Target, an integrase DNA-binding domain-containing protein from Novosphingobium (possibly a single domain of it): MPLKELEVKYAPRRQRPYKLSDGGGLHVLVQPNGSKLWRLKYRFNGKEKLLSFGKYPDVTLATARAKRGEAKALLADGVDPAALRQAEQKEPSVGFGDCLTGSTMPFRRHDR

Starting nanobody (VHH): EVQLVESGGGLVQAGGSLRLSCVASGITISNKYMAWYRQPPGNERDWVATIGKKSKVYADSVKGRFTVSRDNAKNTLYLQMNSLEPEDTATYYCWDLLSRIWGQGTLVTVSS

The site is largely helical and includes the target's small A66, G69, A73 and A76, hydrophobic L74 and L84, and charged E70, K72 and D77. Both chains are numbered sequentially, without an antibody numbering scheme. All structures here are modeled, and every effect on binding is a prediction, not a measurement.

In the starting binder, Y33 of CDR1 lies against target A73, L74 and D77 and hydrogen-bonds to D77. CDR2 meets the target from K72 to D77. Framework W47 covers target A66 and G69, and framework Y37 hydrogen-bonds to target E70. In CDR3, L97 and L98 touch target E70 and L84, respectively. All substitutions are in the binder, and each trial is made on the best design so far, called the template.

Trial 1 makes K54->R in CDR2 and L97->R in CDR3. The predicted effect is strongly positive. Position 54 keeps its backbone hydrogen bond to target D77. At 97, leucine only rests against target E70, whereas arginine keeps that contact, reaches target F96 and forms salt bridges with target E70 and E88. The pose shifts, bringing binder E44 against target A62 and breaking the bond from binder Y37 to target E70. Pairing a long, positive side chain with the acids is the likeliest source of the gain, although neither substitution is tested alone. Both enter the template.

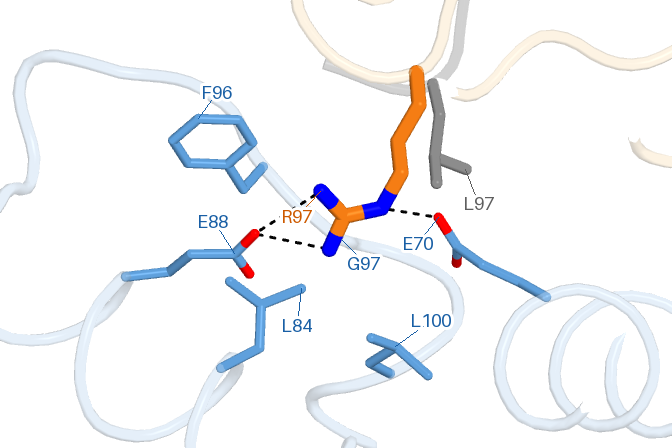
L97->R near target E70, E88 and F96, with the old binder laid onto the new pose; the old side chain is gray, the new one orange and target residues blue. Dashes in these pictures mark polar contacts in a single prediction; a bond that most other predictions lack is treated as absent in the text.

Trial 2 combines Y33->S in CDR1 with S55->P in CDR2. Predicted binding is greatly reduced, and the binder can no longer be placed reliably. Serine is probably too short to replace the tyrosine's contacts with target A73, L74 and D77. In the template, S55 hydrogen-bonds to the backbone of target A73 and engages D77 through both backbone and side chain; proline has neither a hydroxyl nor a backbone NH to offer. Either loss could account for the result, and the template is kept.

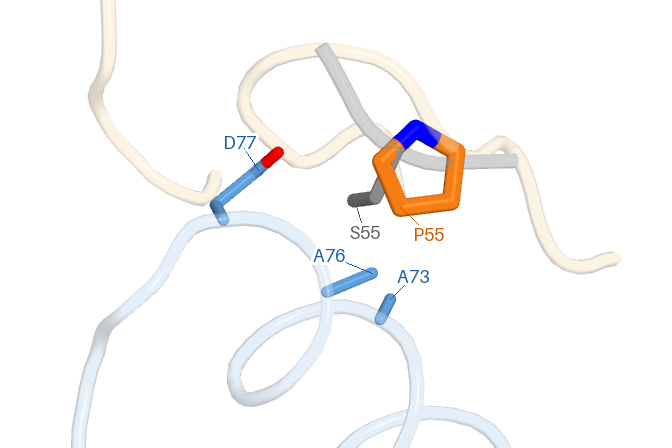
S55->P beside target A73, A76 and D77.

With S55->L and R97->N in trial 3, computed binding goes down sharply. No dependable pose emerges, so the explanation must be inferred from the old contacts. The leucine side chain cannot hydrogen-bond as serine does and may crowd target A73 and D77. Asparagine, short and neutral, cannot form salt bridges with target E70 and E88. Neither is retained.

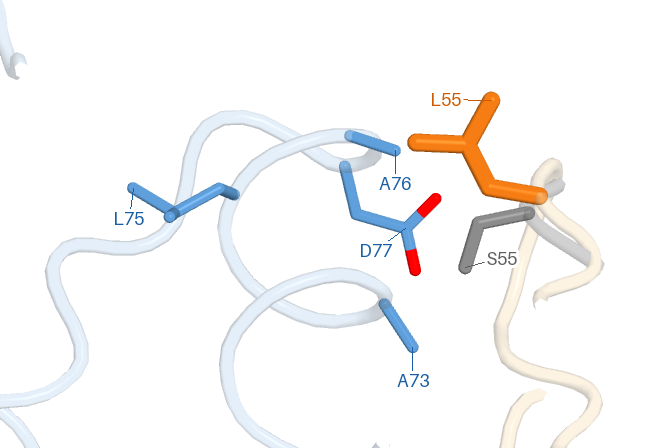
S55->L near target A73, A76 and D77, with the variant laid onto the template's pose.

Trial 4 introduces Y33->D and R97->Q. Predicted binding is essentially unchanged, but the binder sits on a different surface. D33 forms a salt bridge with target R14, while Q97 hydrogen-bonds to target R14 and the backbone of E7 and lies against A11 and L20. These contacts replace those around target D77 and E70, so the result does not show that the original site tolerates either substitution. With nothing gained, the template stays.

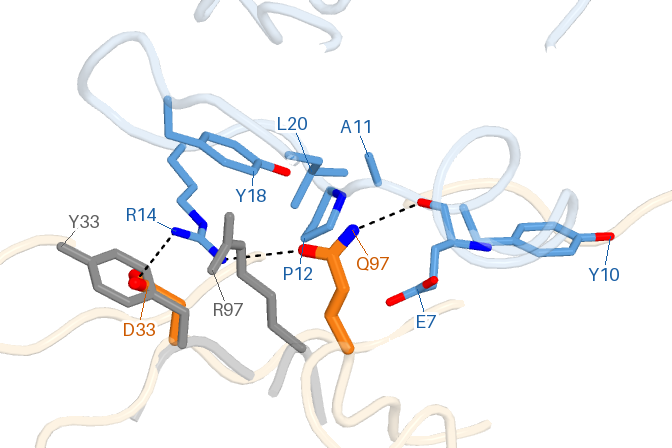
Y33->D and R97->Q among target E7, A11, R14 and L20, with the old binder laid onto the new pose.

Trial 5, N31->G in CDR1 with R54->N in CDR2, is expected to enhance affinity. Position 31 has no persistent contact with the target before or after, and N54 makes the same backbone hydrogen bond to target D77 as arginine. The pose shifts, but the contacts do not explain the gain. Glycine and asparagine both adopt turn conformations readily, which might help the loops settle. Both are carried forward.

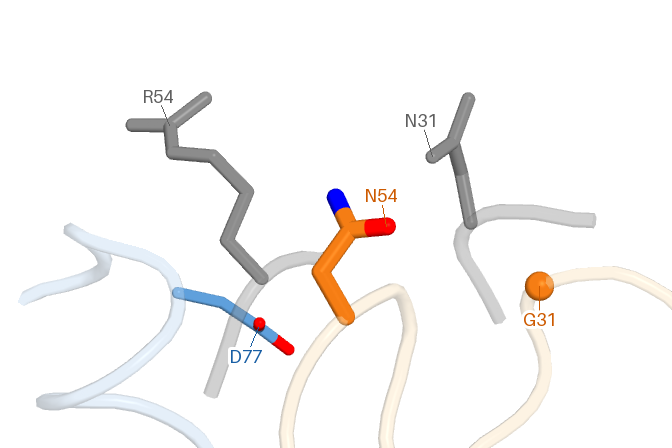
R54->N and N31->G, shown with target D77.

In trial 6, Y33->R and N54->K have a strongly negative predicted effect, leaving the binder's position uncertain. Lysine at 54 supports the backbone bond to target D77 in the starting design, so suspicion falls more on position 33. Arginine could in principle pair with D77, but it is probably a poor replacement for an aromatic ring against target A73 and L74. The template is unaltered.

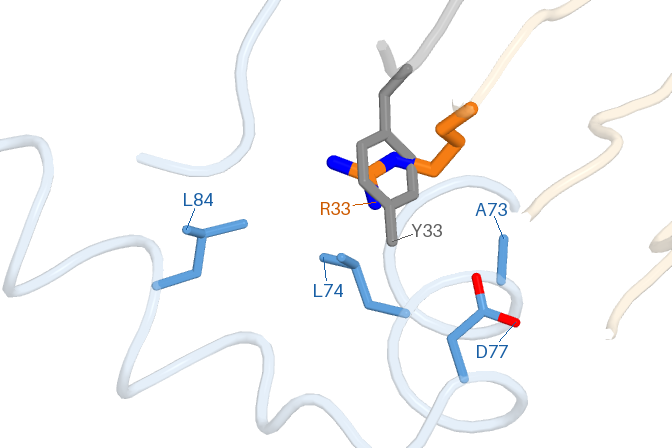
Y33->R beside target A73, L74, D77 and L84.

Trial 7 pairs V57->Q in CDR2 with R100->G in CDR3. Computed binding goes far down, and the model finds no convincing arrangement. In the template, V57 sits against target K72 and A73, while R100 has no lasting contact. Glutamine may spoil a compact nonpolar fit, or glycine may loosen CDR3; the trial cannot separate these possibilities. Both are discarded.

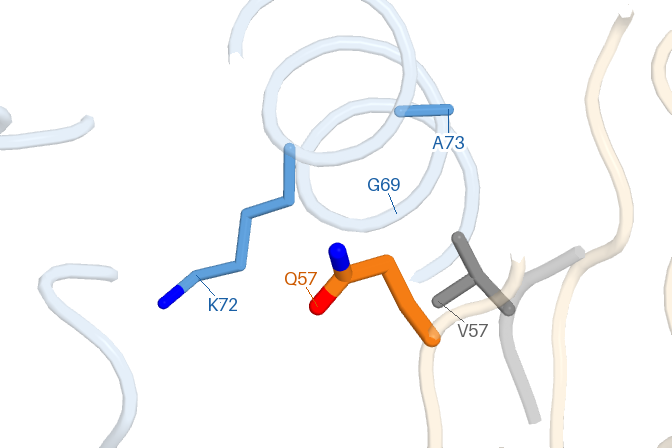
V57->Q beside target G69, K72 and A73.

Trial 8 makes K53->I and K56->R, both in CDR2, and predicted binding is improved. Position 53 retains its backbone hydrogen bond to target D77, and in the shifted pose isoleucine also presses against that residue. Position 56 makes no consistent contact as either lysine or arginine. Added packing around an existing hydrogen bond is a plausible explanation, though an indirect contribution from R56 cannot be excluded. This variant becomes the template.

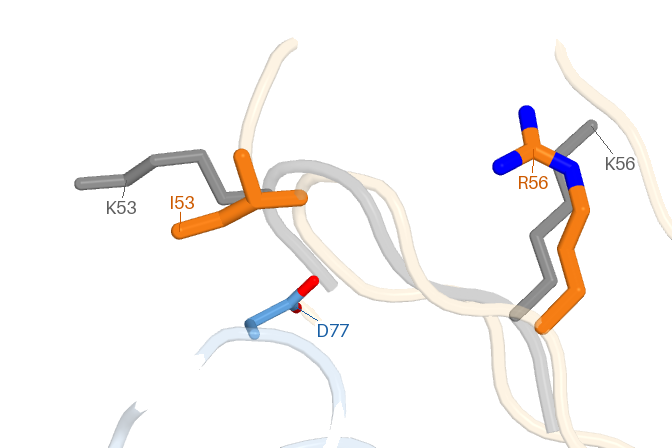
K53->I and K56->R, shown with target D77.

For S99->R and I101->T in trial 9, the predicted effect is roughly neutral. The pose shifts, but neither of these CDR3 positions engages the target steadily before or after. That may be why sizable changes in charge and polarity matter so little. The substitutions are not adopted.

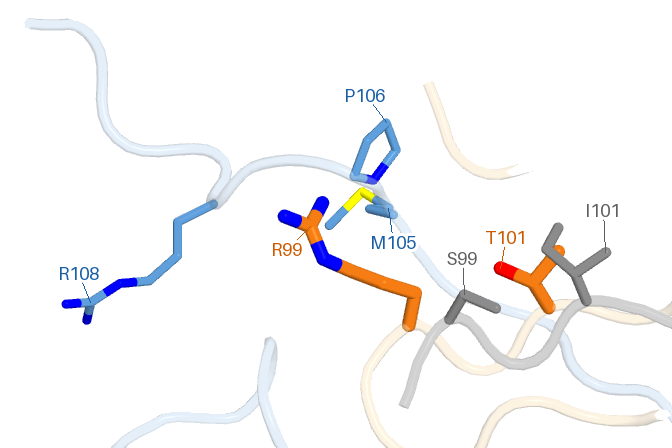
S99->R and I101->T, shown with target M105, P106 and R108.

Trial 10, V57->G with R97->K, is expected to reduce affinity greatly. The complex has no well-defined pose. Glycine removes the side chain that meets target K72 and A73. Lysine preserves the charge at 97 but lacks arginine's broad guanidinium group, which may be needed to span target E70 and E88. Because valine is lost at the same time, the trial does not establish that lysine alone is harmful. The template stands.

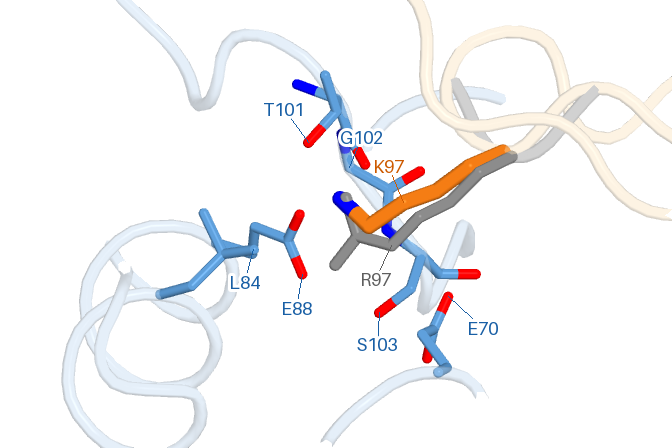
R97->K near target E70, L84 and E88, with the variant laid onto the template's pose.

Trial 11 applies N54->R and S99->R, and computed binding stays about level. Despite a shift in pose, the backbone bond from position 54 to target D77 persists, and position 99 still has no regular partner. A backbone contact can accommodate different side chains, and this result cautions against crediting N54 alone for the gain in trial 5. The template keeps N54 and S99.

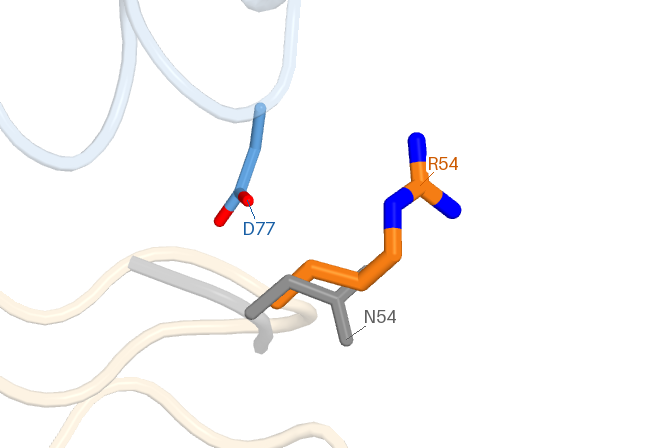
N54->R beside target D77.

In trial 12, N54->G and R97->I leave predicted binding much reduced, with no trustworthy placement of the binder. Glycine could still make the backbone bond to target D77, though it may make CDR2 too flexible. Isoleucine, like the starting leucine, offers no charge to target E70 and E88, which seems the more direct cause. Neither is kept.

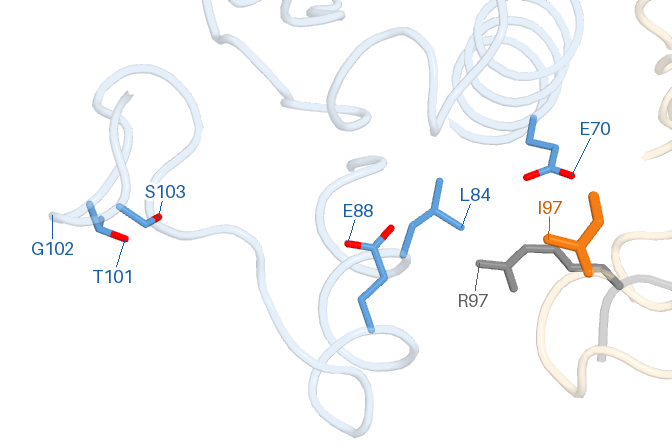
R97->I near target E70, L84 and E88.

Trial 13 changes neighbors in CDR3, R97->T and L98->N. The predicted effect is large and negative. Threonine only grazes target E70, and the salt bridges to E70 and E88 are gone. Position 98 lacks a stable contact in both template and variant. As the pose shifts, binder I53 also loses its packing against target D77, suggesting that a change in CDR3 can disturb the fit of CDR2. The template is retained.

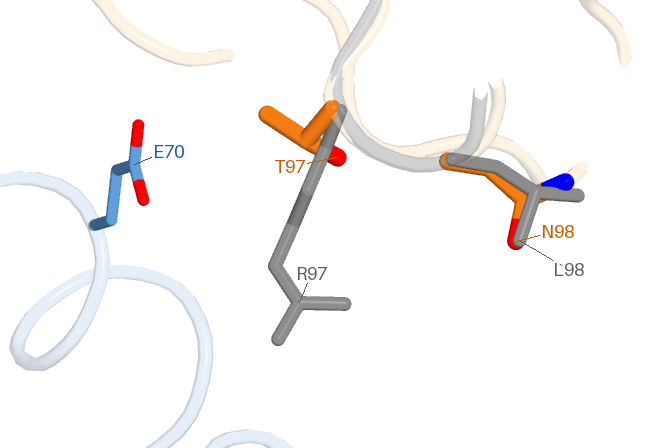
R97->T and L98->N near target E70, with the old binder laid onto the new pose.

With R97->Y and L98->V in trial 14, computed binding goes down steeply, and the binding geometry is unresolved. Valine keeps position 98 hydrophobic, a modest change where the template has no firm contact. Tyrosine supplies bulk and a hydroxyl but no positive charge for target E70 and E88, making it the likelier cause. The pair is set aside.

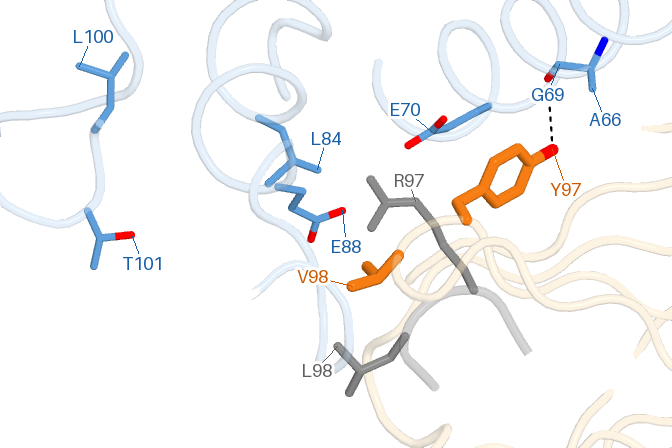
R97->Y and L98->V near target E70, L84 and E88.

Trial 15 combines R97->Y with L98->D and is expected to reduce affinity severely. The model settles on no clear pose. Arginine's salt bridges are again unavailable, and aspartate adds negative charge near an acidic part of the target. The similar outcomes with valine and aspartate at 98 point toward the shared substitution at 97, without isolating it. The template does not change.

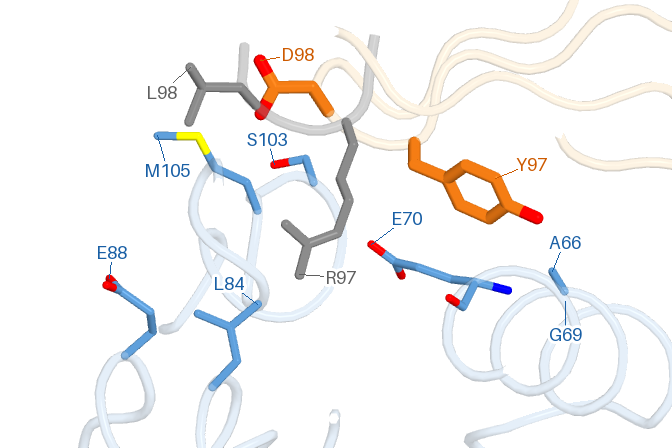
R97->Y and L98->D near target E70, L84 and E88.

Trial 16 makes Y33->F and I53->V. Predicted binding is greatly reduced, and no reliable pose is found. Phenylalanine keeps the ring but lacks the hydroxyl that bonds to target D77, while valine shortens the side chain resting on the same residue. Both substitutions are chemically conservative, so the fit around D77 appears exacting, although their shares of the loss are unknown. Neither is carried forward.

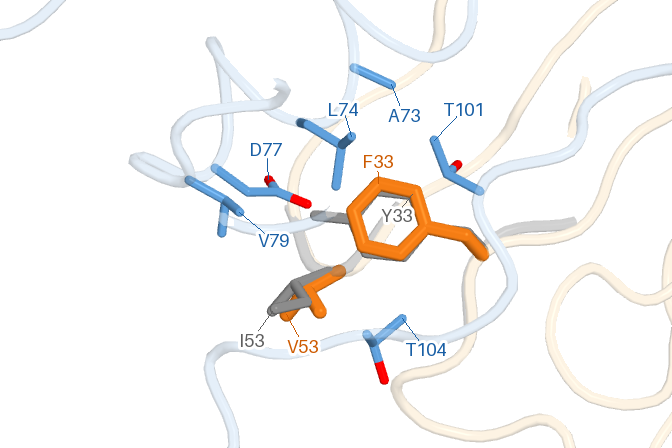
Y33->F and I53->V beside target A73, L74, D77 and V79.

The best design overall is the template from trial 8: EVQLVESGGGLVQAGGSLRLSCVASGITISGKYMAWYRQPPGNERDWVATIGINSRVYADSVKGRFTVSRDNAKNTLYLQMNSLEPEDTATYYCWDRLSRIWGQGTLVTVSS

Relative to the start, it carries N31->G, K53->I, K54->N, K56->R and L97->R. Its predicted binding is greatly improved, and its interface is modeled with confidence.

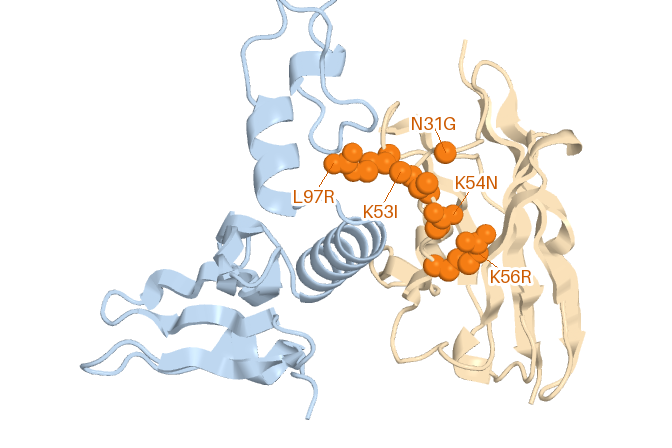
The whole final complex, with the target pale blue, the binder pale orange and the side chains that differ from the start as orange spheres.

The predictions favor a binder that satisfies the site's acidic residues while covering the small helical residues nearby. For target E70 and E88, they favor arginine at binder position 97. Around target D77, they favor tyrosine at 33 for its ring and hydroxyl, a small hydrogen-bonding serine at 55, isoleucine at 53, and backbone hydrogen bonds from positions 53 to 55, with either asparagine or arginine acceptable at 54. Compact binder residues T50 and V57 cover target A73, aromatic Y37 and W47 cover target A66, and framework E44 meets target T60 and A62.

Binder positions 99 and 101 appear tolerant of change. The predictions argue against replacing R97, Y33, S55 or V57, even with similar residues: although each is tested only alongside another substitution, every such variant either loses much of its computed binding or moves to a different surface without gain.